Changes to a minibinder against an AraC effector-binding domain

The target was an AraC effector-binding domain-containing protein from Donghicola.

Target sequence: MSDVTITEKPAMTLVGMHHRGPYPEMGGVYQKVAGIISEQGLWPQIQGAIGAAWDNPDLVAAADLRSFAGFHVADDFDAPEGLDLLHLQGGEHAELLHIGPYEGLRSVYGYLMGDWFPKSGRQHADAPTYEVYLNDPTTTAPADLKTLICAPLAA

Starting minibinder sequence: SDDDDDELIAQLREDPMWPRMQAQGMQRIIREAREEGGMSDEEIGERISRLMDRFDRRYEELLAEEQ

Computed backbone of the complex, before any changes:
């Protein structure tokens, strides 16, 4: 288990769609978002893909999980009809690097939310946790995949 | 490339959190387009659409297997 670090991160604006339901359904949501981006000719304005989630699937029923299927855009981006904006705050985040296959992430989140946060003296902000993928899965064995979990901290 | 997409799709059966792999694939396409330049909006969209169609088909297969 890697150590949790507290890091100052920049604010980000996402364009996309909110989702309520099982997290695997975010794939269909991403398809809808990507379709609108293509129809509107907006791909040159997209800086990356970022999925965000509010709820722990160990504690919240799958039908009630909240997520956002998002693409990173400039802060002054004007969202087209059918898409929402989500503003991710800048500031301190608890970061936890997971090295390994994605199926290990459930226990990593369990540690972060169930053990580290209670002992840290810090609180999760009223904002989603998001993930940053640090290496290329096409050239990286599953045991070496690097996923950075980013949990915003309340001031 | 489409060959890189094949590798991502092959990994799906081993990781039920496939939206992460979908996001990584899109991130890769976006990064390549920004670094290489010269890709039109249409070319980026077509690459993304092909990737998404493959993930959608694979997701439906996995969902049916869970029945």
């Amino acid at each position: 288990m890697s150590d949790v670090t507290i890091t100052e991160k920049p604010a980000m604006t996402l364009v996309g769609m909110h989702h309520r339901g099982p997290y695997p359904e975010m794939g269909g949501v991403y398809q809808k978002v990507a379709g609108i981006i293509s129809e509107q000719g907006l791909w040159p304005q997209i800086q990356g893909a970022i999925g965000a989630a509010w709820d722990n699937p160990d504690l919240v029923a799958a039908a009630d999980l909240r997520s956002f299927a998002g693409f990173h855009v400039a802060d002054d981006f004007d969202a087209p009809e059918g898409l929402d904006l989500l503003h991710l705050q800048g500031g301190e985040h608890a970061e936890l690097l997971h090295i390994g296959p994605y199926e290990g992430l459930r226990s990593v989140y369990g540690y972060l939310m169930g053990d580290w946060f209670p002992k840290s003296g810090r609180q999760h902000a009223d904002a989603p946790t998001y993930e940053v993928y640090l290496n290329d899965p096409t050239t990286t064995a599953p045991a070496d995949l690097k996923t950075l979990i980013c949990a915003p901290l309340a001031a | 490339s489409d060959d890189d997409d094949d590798e991502l799709i092959a990994q799906l059966r081993e990781d039920p959190m496939w939206p992460r792999m979908q996001a990584q694939g899109m991130q890769r396409i976006i990064r390549e387009a920004r670094e290489e330049g010269g890709m039109s909006d249409e070319e980026i969209g077509e690459r993304i659409s092909r990737l998404m169609d493959r993930f959608d088909r694979r997701y439906e297969e996995l969902l049916a297997e869970e029945q």

All structures and binding outcomes described here were predicted by computer, not measured in a laboratory.

The first mutant, I30T/R34H, was predicted to bind less well than its parent, the starting design. In the binder's second helix, Ile30 had rested against target Ile46, Gln47, Gly48 and Phe71, and Arg34 against target Gln47. The mutant could not be placed reliably on the target. A polar threonine may have suited this largely nonpolar patch poorly, but its effect could not be separated from the histidine's.

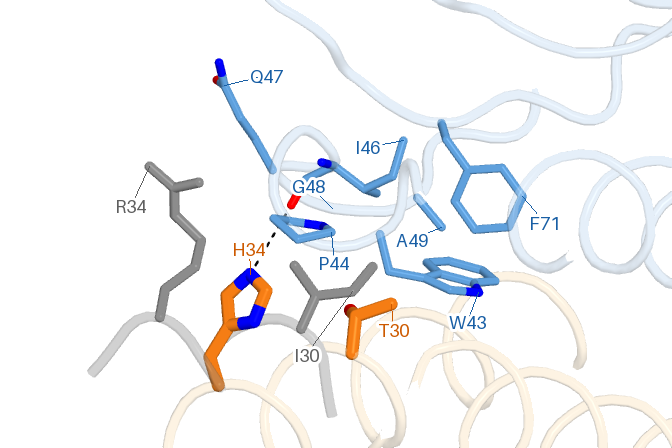
I30T/R34H near target Ile46, Gln47 and Phe71, with old side chains gray, new ones orange and target residues blue. Dashes in these pictures mark polar contacts in a single prediction; a bond that most other predictions lack is treated as absent in the text.

Predicted binding after I30G/I48V was about the same, so the parent was kept. Binder Gly30 only grazed target Trp43 and Ile46, while Val48 in the third helix preserved the contact with target Trp43. The binder shifted, losing hydrogen bonds from its Asp41 but gaining one from its Gln22 to target Gln31. Such rearrangement may have offset the missing side chain.

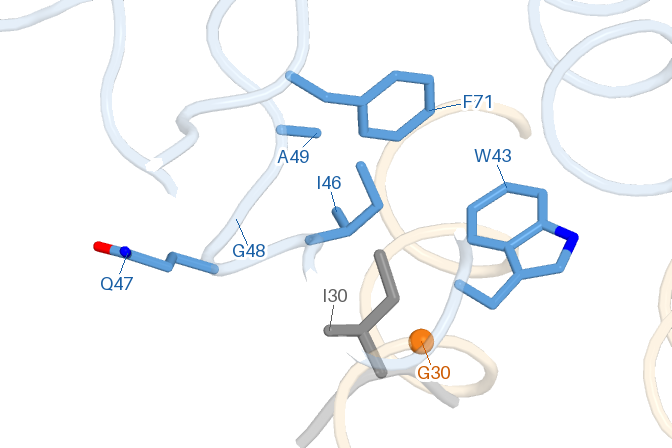
I30G beside target Trp43, Ile46 and Phe71.

According to the model, D41M/I48Y likely diminished binding. In the third helix, binder Asp41 had hydrogen-bonded to the backbone of target Leu42 and Trp43, and binder Ile48 had leaned on that tryptophan. No dependable complex emerged. Methionine lacks aspartate's carboxylate, and tyrosine may have been too bulky, so either change could have been responsible.

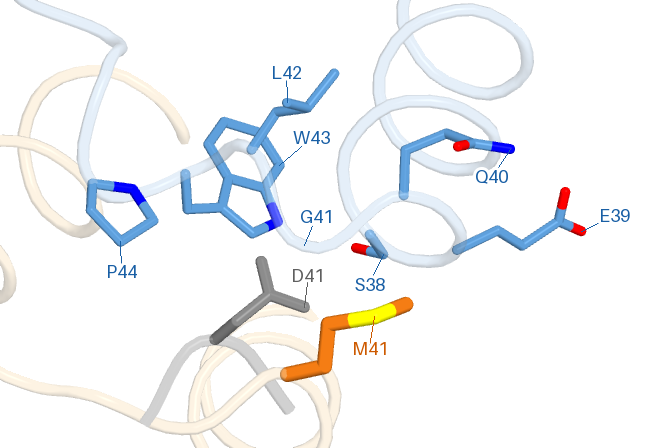
D41M beside target Gly41, Leu42, Trp43 and Pro44.

For R20F/A23V, the computed association was strongly favored over the parent's. In the second helix, binder Arg20 had formed a salt bridge with target Glu131. Phe20 gave that up but still lay against target Tyr102, Leu105 and Tyr133. Binder Ala23 had hardly reached the target, whereas Val23 met target Tyr30, Ala49 and Tyr133. Nonpolar side chains probably filled this tyrosine-rich surface better, though neither change was tested alone. This mutant became the parent.

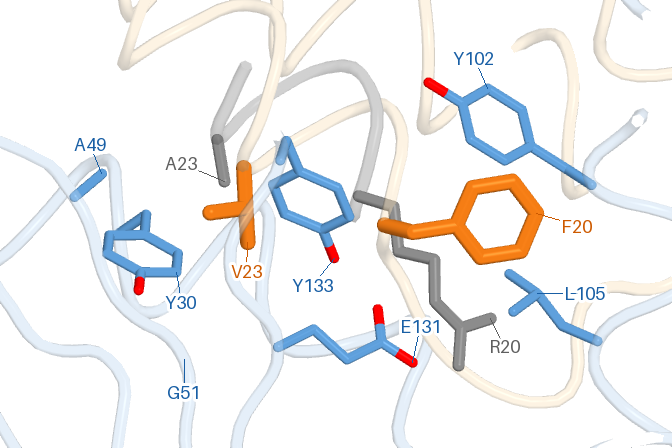
R20F/A23V among target Tyr30, Tyr102, Glu131 and Tyr133.

Computationally, the D4A/I30L mutant bound comparably to the new parent, and it was not adopted. Binder position 4, in the first helix, lost most of its contact with target Thr138. Binder Leu30 touched target Trp43, Gly48 and Phe71 just as isoleucine had, suggesting that this patch accepted either shape.

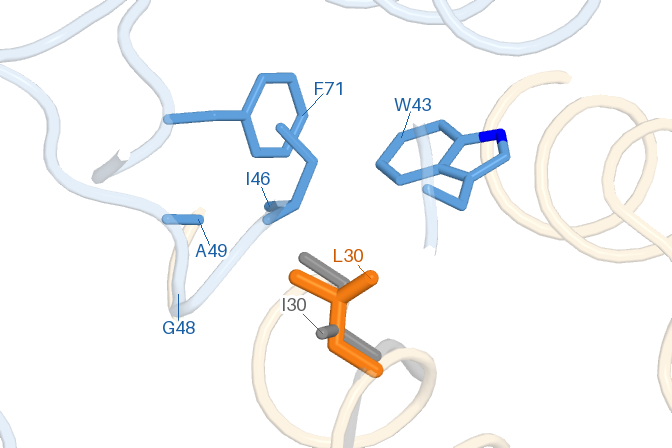
I30L beside target Trp43, Gly48 and Phe71.

Modelled binding after Q11H/D53E was much weaker. Binder Gln11, in the first helix, had hydrogen-bonded to the backbone of target Pro137, and binder Asp53, in the third, to target Gln31. Both replacements only brushed the target. Hydrogen bonds depend on reach and angle, which may explain why even a glutamate of the same charge did not keep the aspartate's bond.

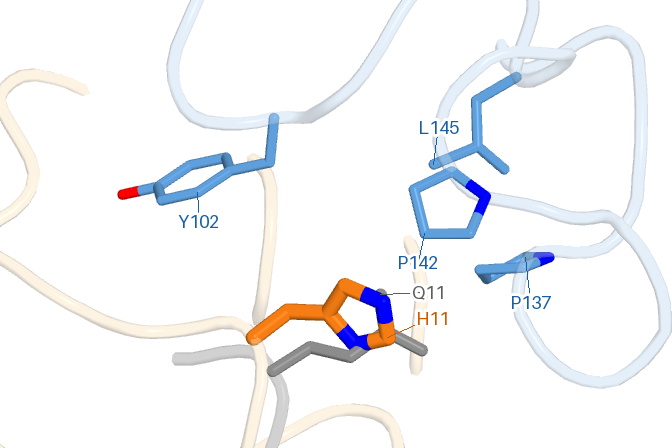
Q11H near target Tyr102, Pro137 and Pro142.

The model indicated that D4Q/I44A likely reduced binding. Binder Gln4 still touched target Thr138, and Ala44 in the third helix still touched target Trp43, so the contacts offered no clear explanation. Alanine may simply have covered less of the tryptophan ring than isoleucine had.

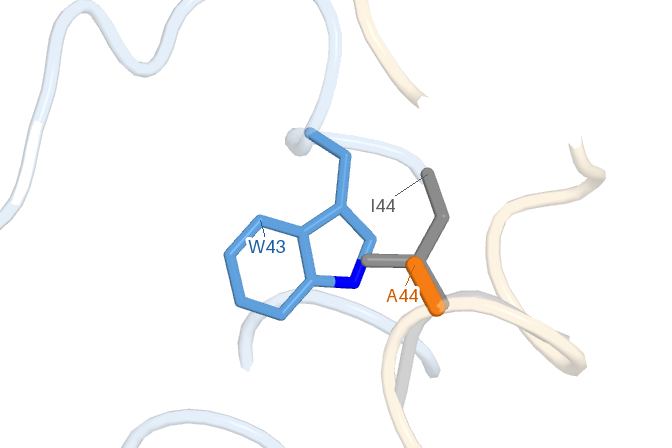
I44A beside target Trp43.

For E7K/M52F, predicted association was strongly disfavored relative to the parent. Binder Glu7, in the first helix, had only skimmed target Thr138, while Met52, in the third, had fitted against target Gly27 and Gln31. The mutant's position on the target was uncertain. A rigid ring may not have fitted where flexible methionine did, although the charge reversal could also have contributed.

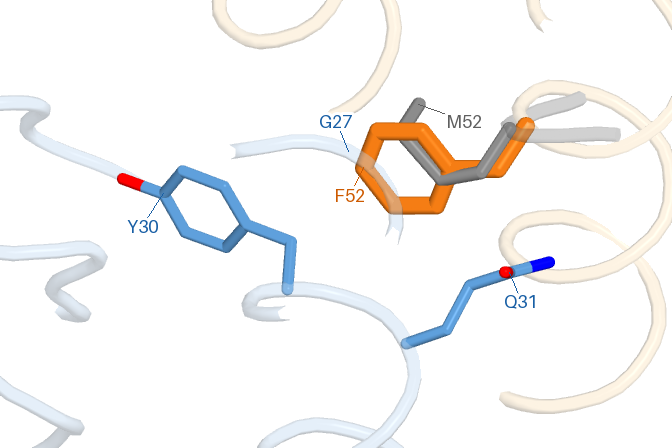
M52F near target Gly27, Tyr30 and Gln31.

In the calculations, the R13Q/R34L mutant bound less favorably than the parent. Gln13, in the loop after the binder's first helix, made closer contact with target Glu103 than arginine had. Binder Leu34, however, lost Arg34's hydrogen bonds to the backbone of target Pro44 and Ile46. That was a plausible cost, since a leucine side chain cannot donate hydrogen bonds.

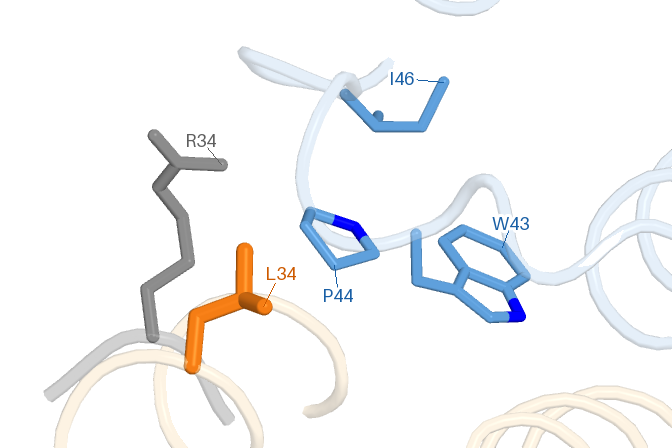
R34L beside target Trp43, Pro44 and Ile46.

Predicted binding after Q24N/M26I was much stronger. Both second-helix positions kept their partners: binder Asn24 hydrogen-bonded to target Tyr102 and lay against target Tyr133 and Pro137, while binder Ile26 sat on target Tyr30, Ala49 and Phe71. Elsewhere, binder Arg28 gained a hydrogen bond to target Thr138, and a close approach of like charges between binder Glu14 and target Glu103 disappeared. The more compact side chains perhaps seated the helix better, though their unchanged partners left the size of the gain unexplained. This mutant became the parent.

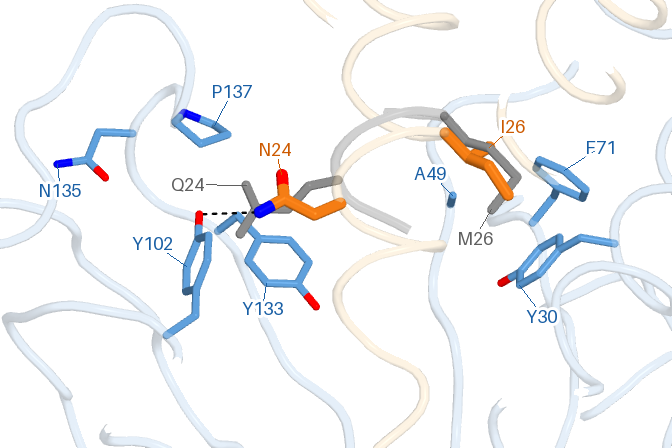
Q24N/M26I among target Tyr30, Phe71, Tyr102 and Tyr133.

By the model's account, Q11E/W18F likely weakened binding. Binder Glu11 lost the hydrogen bond to the backbone of target Pro137, presumably because a carboxylate cannot donate one as glutamine's amide does. In the binder's loop, Trp18 had spanned target Tyr23, Ala53, Asn56, Pro57 and Tyr109. The smaller Phe18 settled instead against target Gly51, Ala52, Ala53 and Glu131.

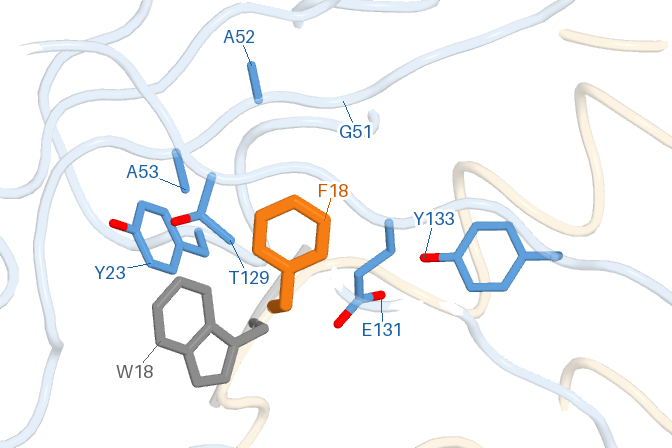
W18F near target Tyr23, Gly51, Ala53 and Glu131.

With D4E/G25L, computed association was less favorable than the parent's. Binder Glu4 kept little of the contact with target Thr138. In the second helix, Leu25 reached target Pro137, where glycine had made no lasting contact, and binder Gln11 lost its hydrogen bond to that proline. The added bulk may have displaced the first helix.

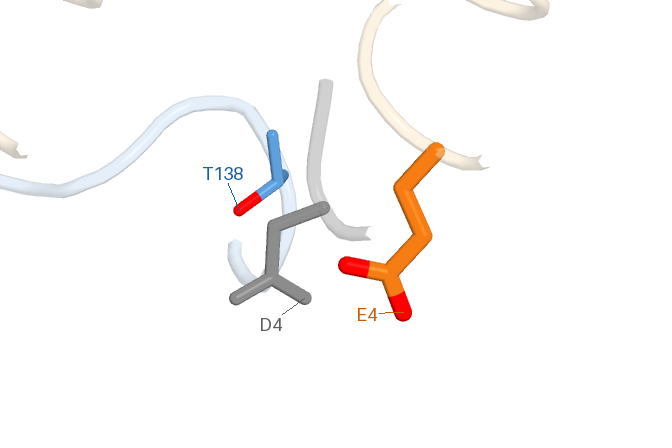
D4E beside target Thr138.

Computationally, the D15E/P19M mutant bound less well than the parent. In the binder's loop, Glu15 gained contacts with target Pro22 and Pro24 and a hydrogen bond to the backbone of target Tyr23. Binder Met19 kept target Tyr23 and Met26 as partners and added Gly51. Meanwhile, the first helix lost contacts with target Pro137 and Thr138, so local gains seemed to come at a price elsewhere.

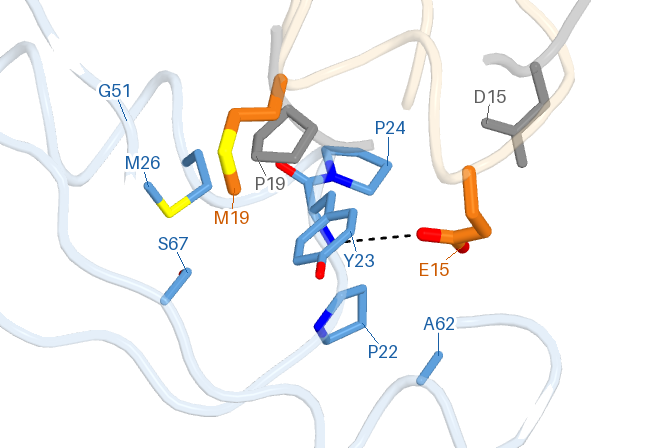
D15E/P19M near target Pro22, Tyr23, Pro24 and Met26.

Binding after D15E/P16L was predicted to be far weaker. Neither loop residue had touched the target consistently in the parent. Binder Glu15 now grazed target Arg106 and Leu16 met target Glu103, but binder Gln11 lost its hydrogen bond and binder Met17 left target Pro57. Proline restricts the backbone, so Pro16 may have shaped the loop, although D15E could not be ruled out.

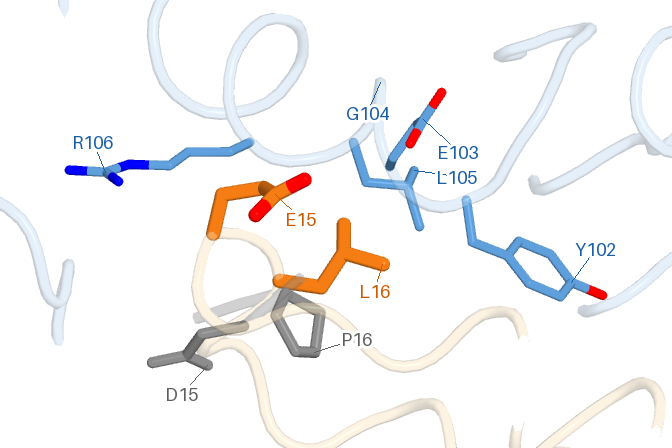
D15E/P16L near target Tyr102, Glu103 and Arg106.

The model suggested that L8V/W18I likely lessened binding. Val8, in the binder's first helix, retained contact with target Pro137 and added Thr138. Binder Ile18 gave up tryptophan's broad contacts and merely brushed target Pro24, and the bond from binder Gln11 was again lost. Alongside the W18F mutant, this hinted that position 18 benefited from a large ring system.

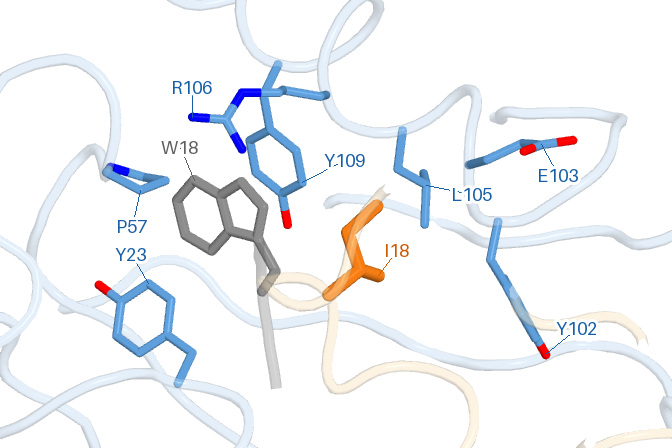
W18I near target Tyr23, Pro57 and Tyr109.

For R13Y/E14D, modelled association was disfavored relative to the parent. In the binder's loop, Arg13 had formed a salt bridge with target Glu103, and Glu14 had rested against the same residue. Tyr13 made no lasting contact, while Asp14 brought its negative charge close to that glutamate. An attraction had probably been exchanged for a repulsion.

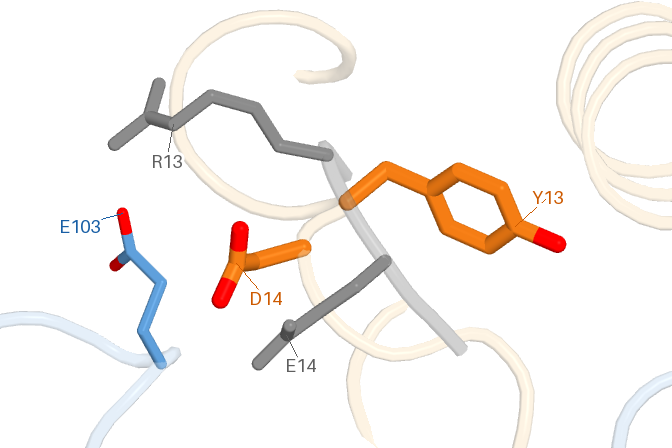
R13Y/E14D beside target Glu103, with the old binder laid onto the new pose.

In the calculations, the Q27I/R34S mutant bound far less favorably than the parent. From the second helix, binder Gln27 and Arg34 had hydrogen-bonded to the backbone of target Ala49 and Ile46, respectively. No trustworthy structure was obtained, but isoleucine has no polar side-chain group and serine is short, so both bonds may have been lost.

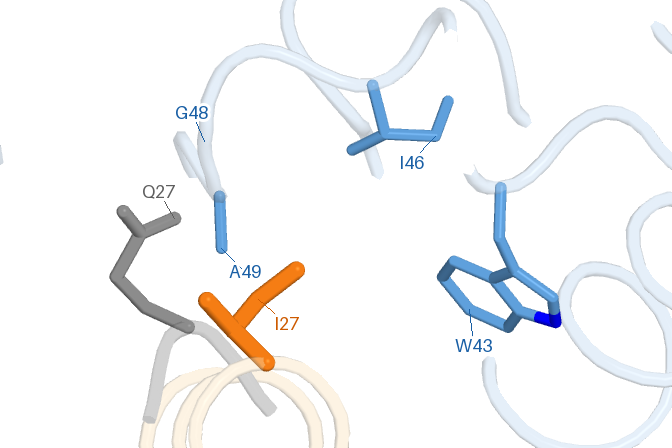
Q27I near target Ile46, Gly48 and Ala49.

Predicted binding after F20R/V23H was weaker. Binder Arg20 regained its salt bridge with target Glu131, but lacked Phe20's contact with target Tyr109 and its backbone hydrogen bond to target Tyr133. Binder His23 hydrogen-bonded to target Tyr30 and Gly51 while losing valine's contacts with target Ala49 and Ile50. The new polar bonds apparently did not repay the lost nonpolar fit.

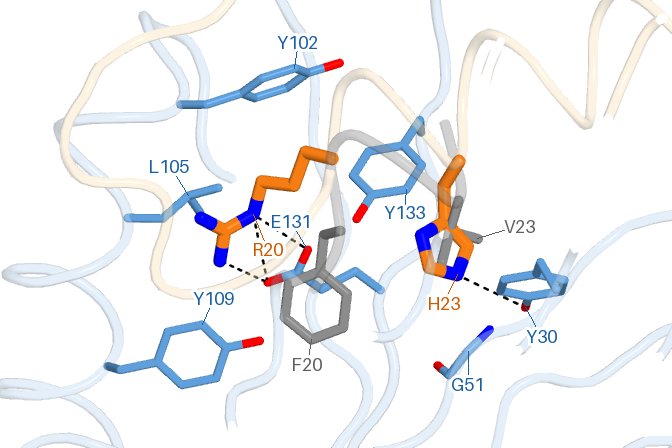
F20R/V23H among target Tyr30, Gly51, Tyr109, Glu131 and Tyr133.

According to the model, P19D/R34H likely diminished binding. Binder His34 preserved the hydrogen bond to the backbone of target Ile46. In the loop, binder Asp19 still touched target Tyr23, but lost proline's contact with target Met26 and approached target Glu131. Repulsion between those acids was a plausible cause, though R34H had also appeared in an earlier unfavorable mutant.

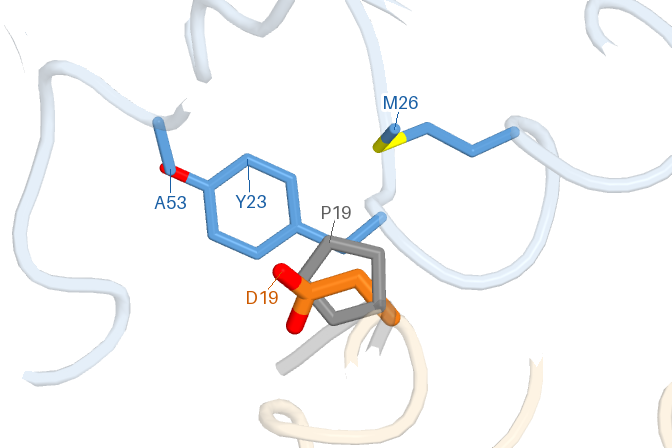
P19D near target Tyr23, Met26 and Ala53.

The best design overall carried R20F/A23V/Q24N/M26I. It was predicted to bind far better than the starting design, with a confidently modelled interface.

Final sequence: SDDDDDELIAQLREDPMWPFMQVNGIQRIIREAREEGGMSDEEIGERISRLMDRFDRRYEELLAEEQ

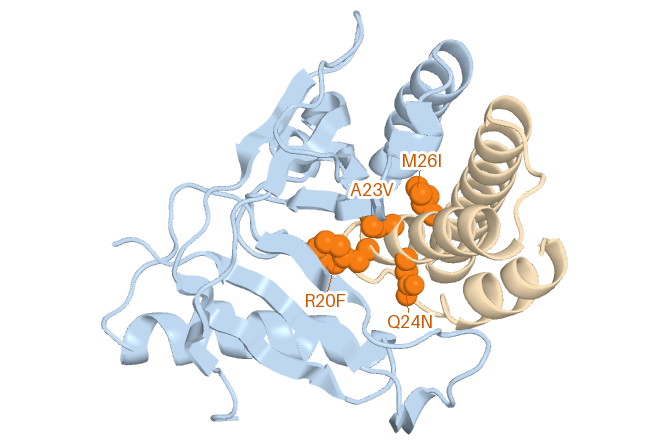
The final complex, with the target pale blue, the binder pale orange and the side chains of R20F/A23V/Q24N/M26I as orange spheres.

The predictions favored a second helix with nonpolar side chains fitted among the target's aromatic rings: binder Phe20 by target Tyr109, Val23 by target Tyr30 and Tyr133, and Ile26 by target Tyr30 and Phe71. A short amide at binder position 24 supplied a hydrogen bond to target Tyr102. In the preceding loop, they favored the binder's large Trp18, its prolines at 16 and 19, and a positive charge at 13 facing target Glu103. Because changes came in pairs, each single-position preference remained an inference.

Around this core, the predictions favored keeping binder Gln11, Gln27, Arg34 and Asp41 for hydrogen bonds to the target backbone, and Asp53 for its bond to target Gln31. They also favored aliphatic side chains at binder positions 44 and 48 against target Trp43, and flexible methionine at 52. Binder position 30 was more forgiving, accepting leucine or, with a shift, glycine. The changes to avoid were shrinking binder Trp18, adding bulk at 25, 48 or 52, putting polar side chains at 20 and 23, and bringing acids close to target Glu103 or Glu131.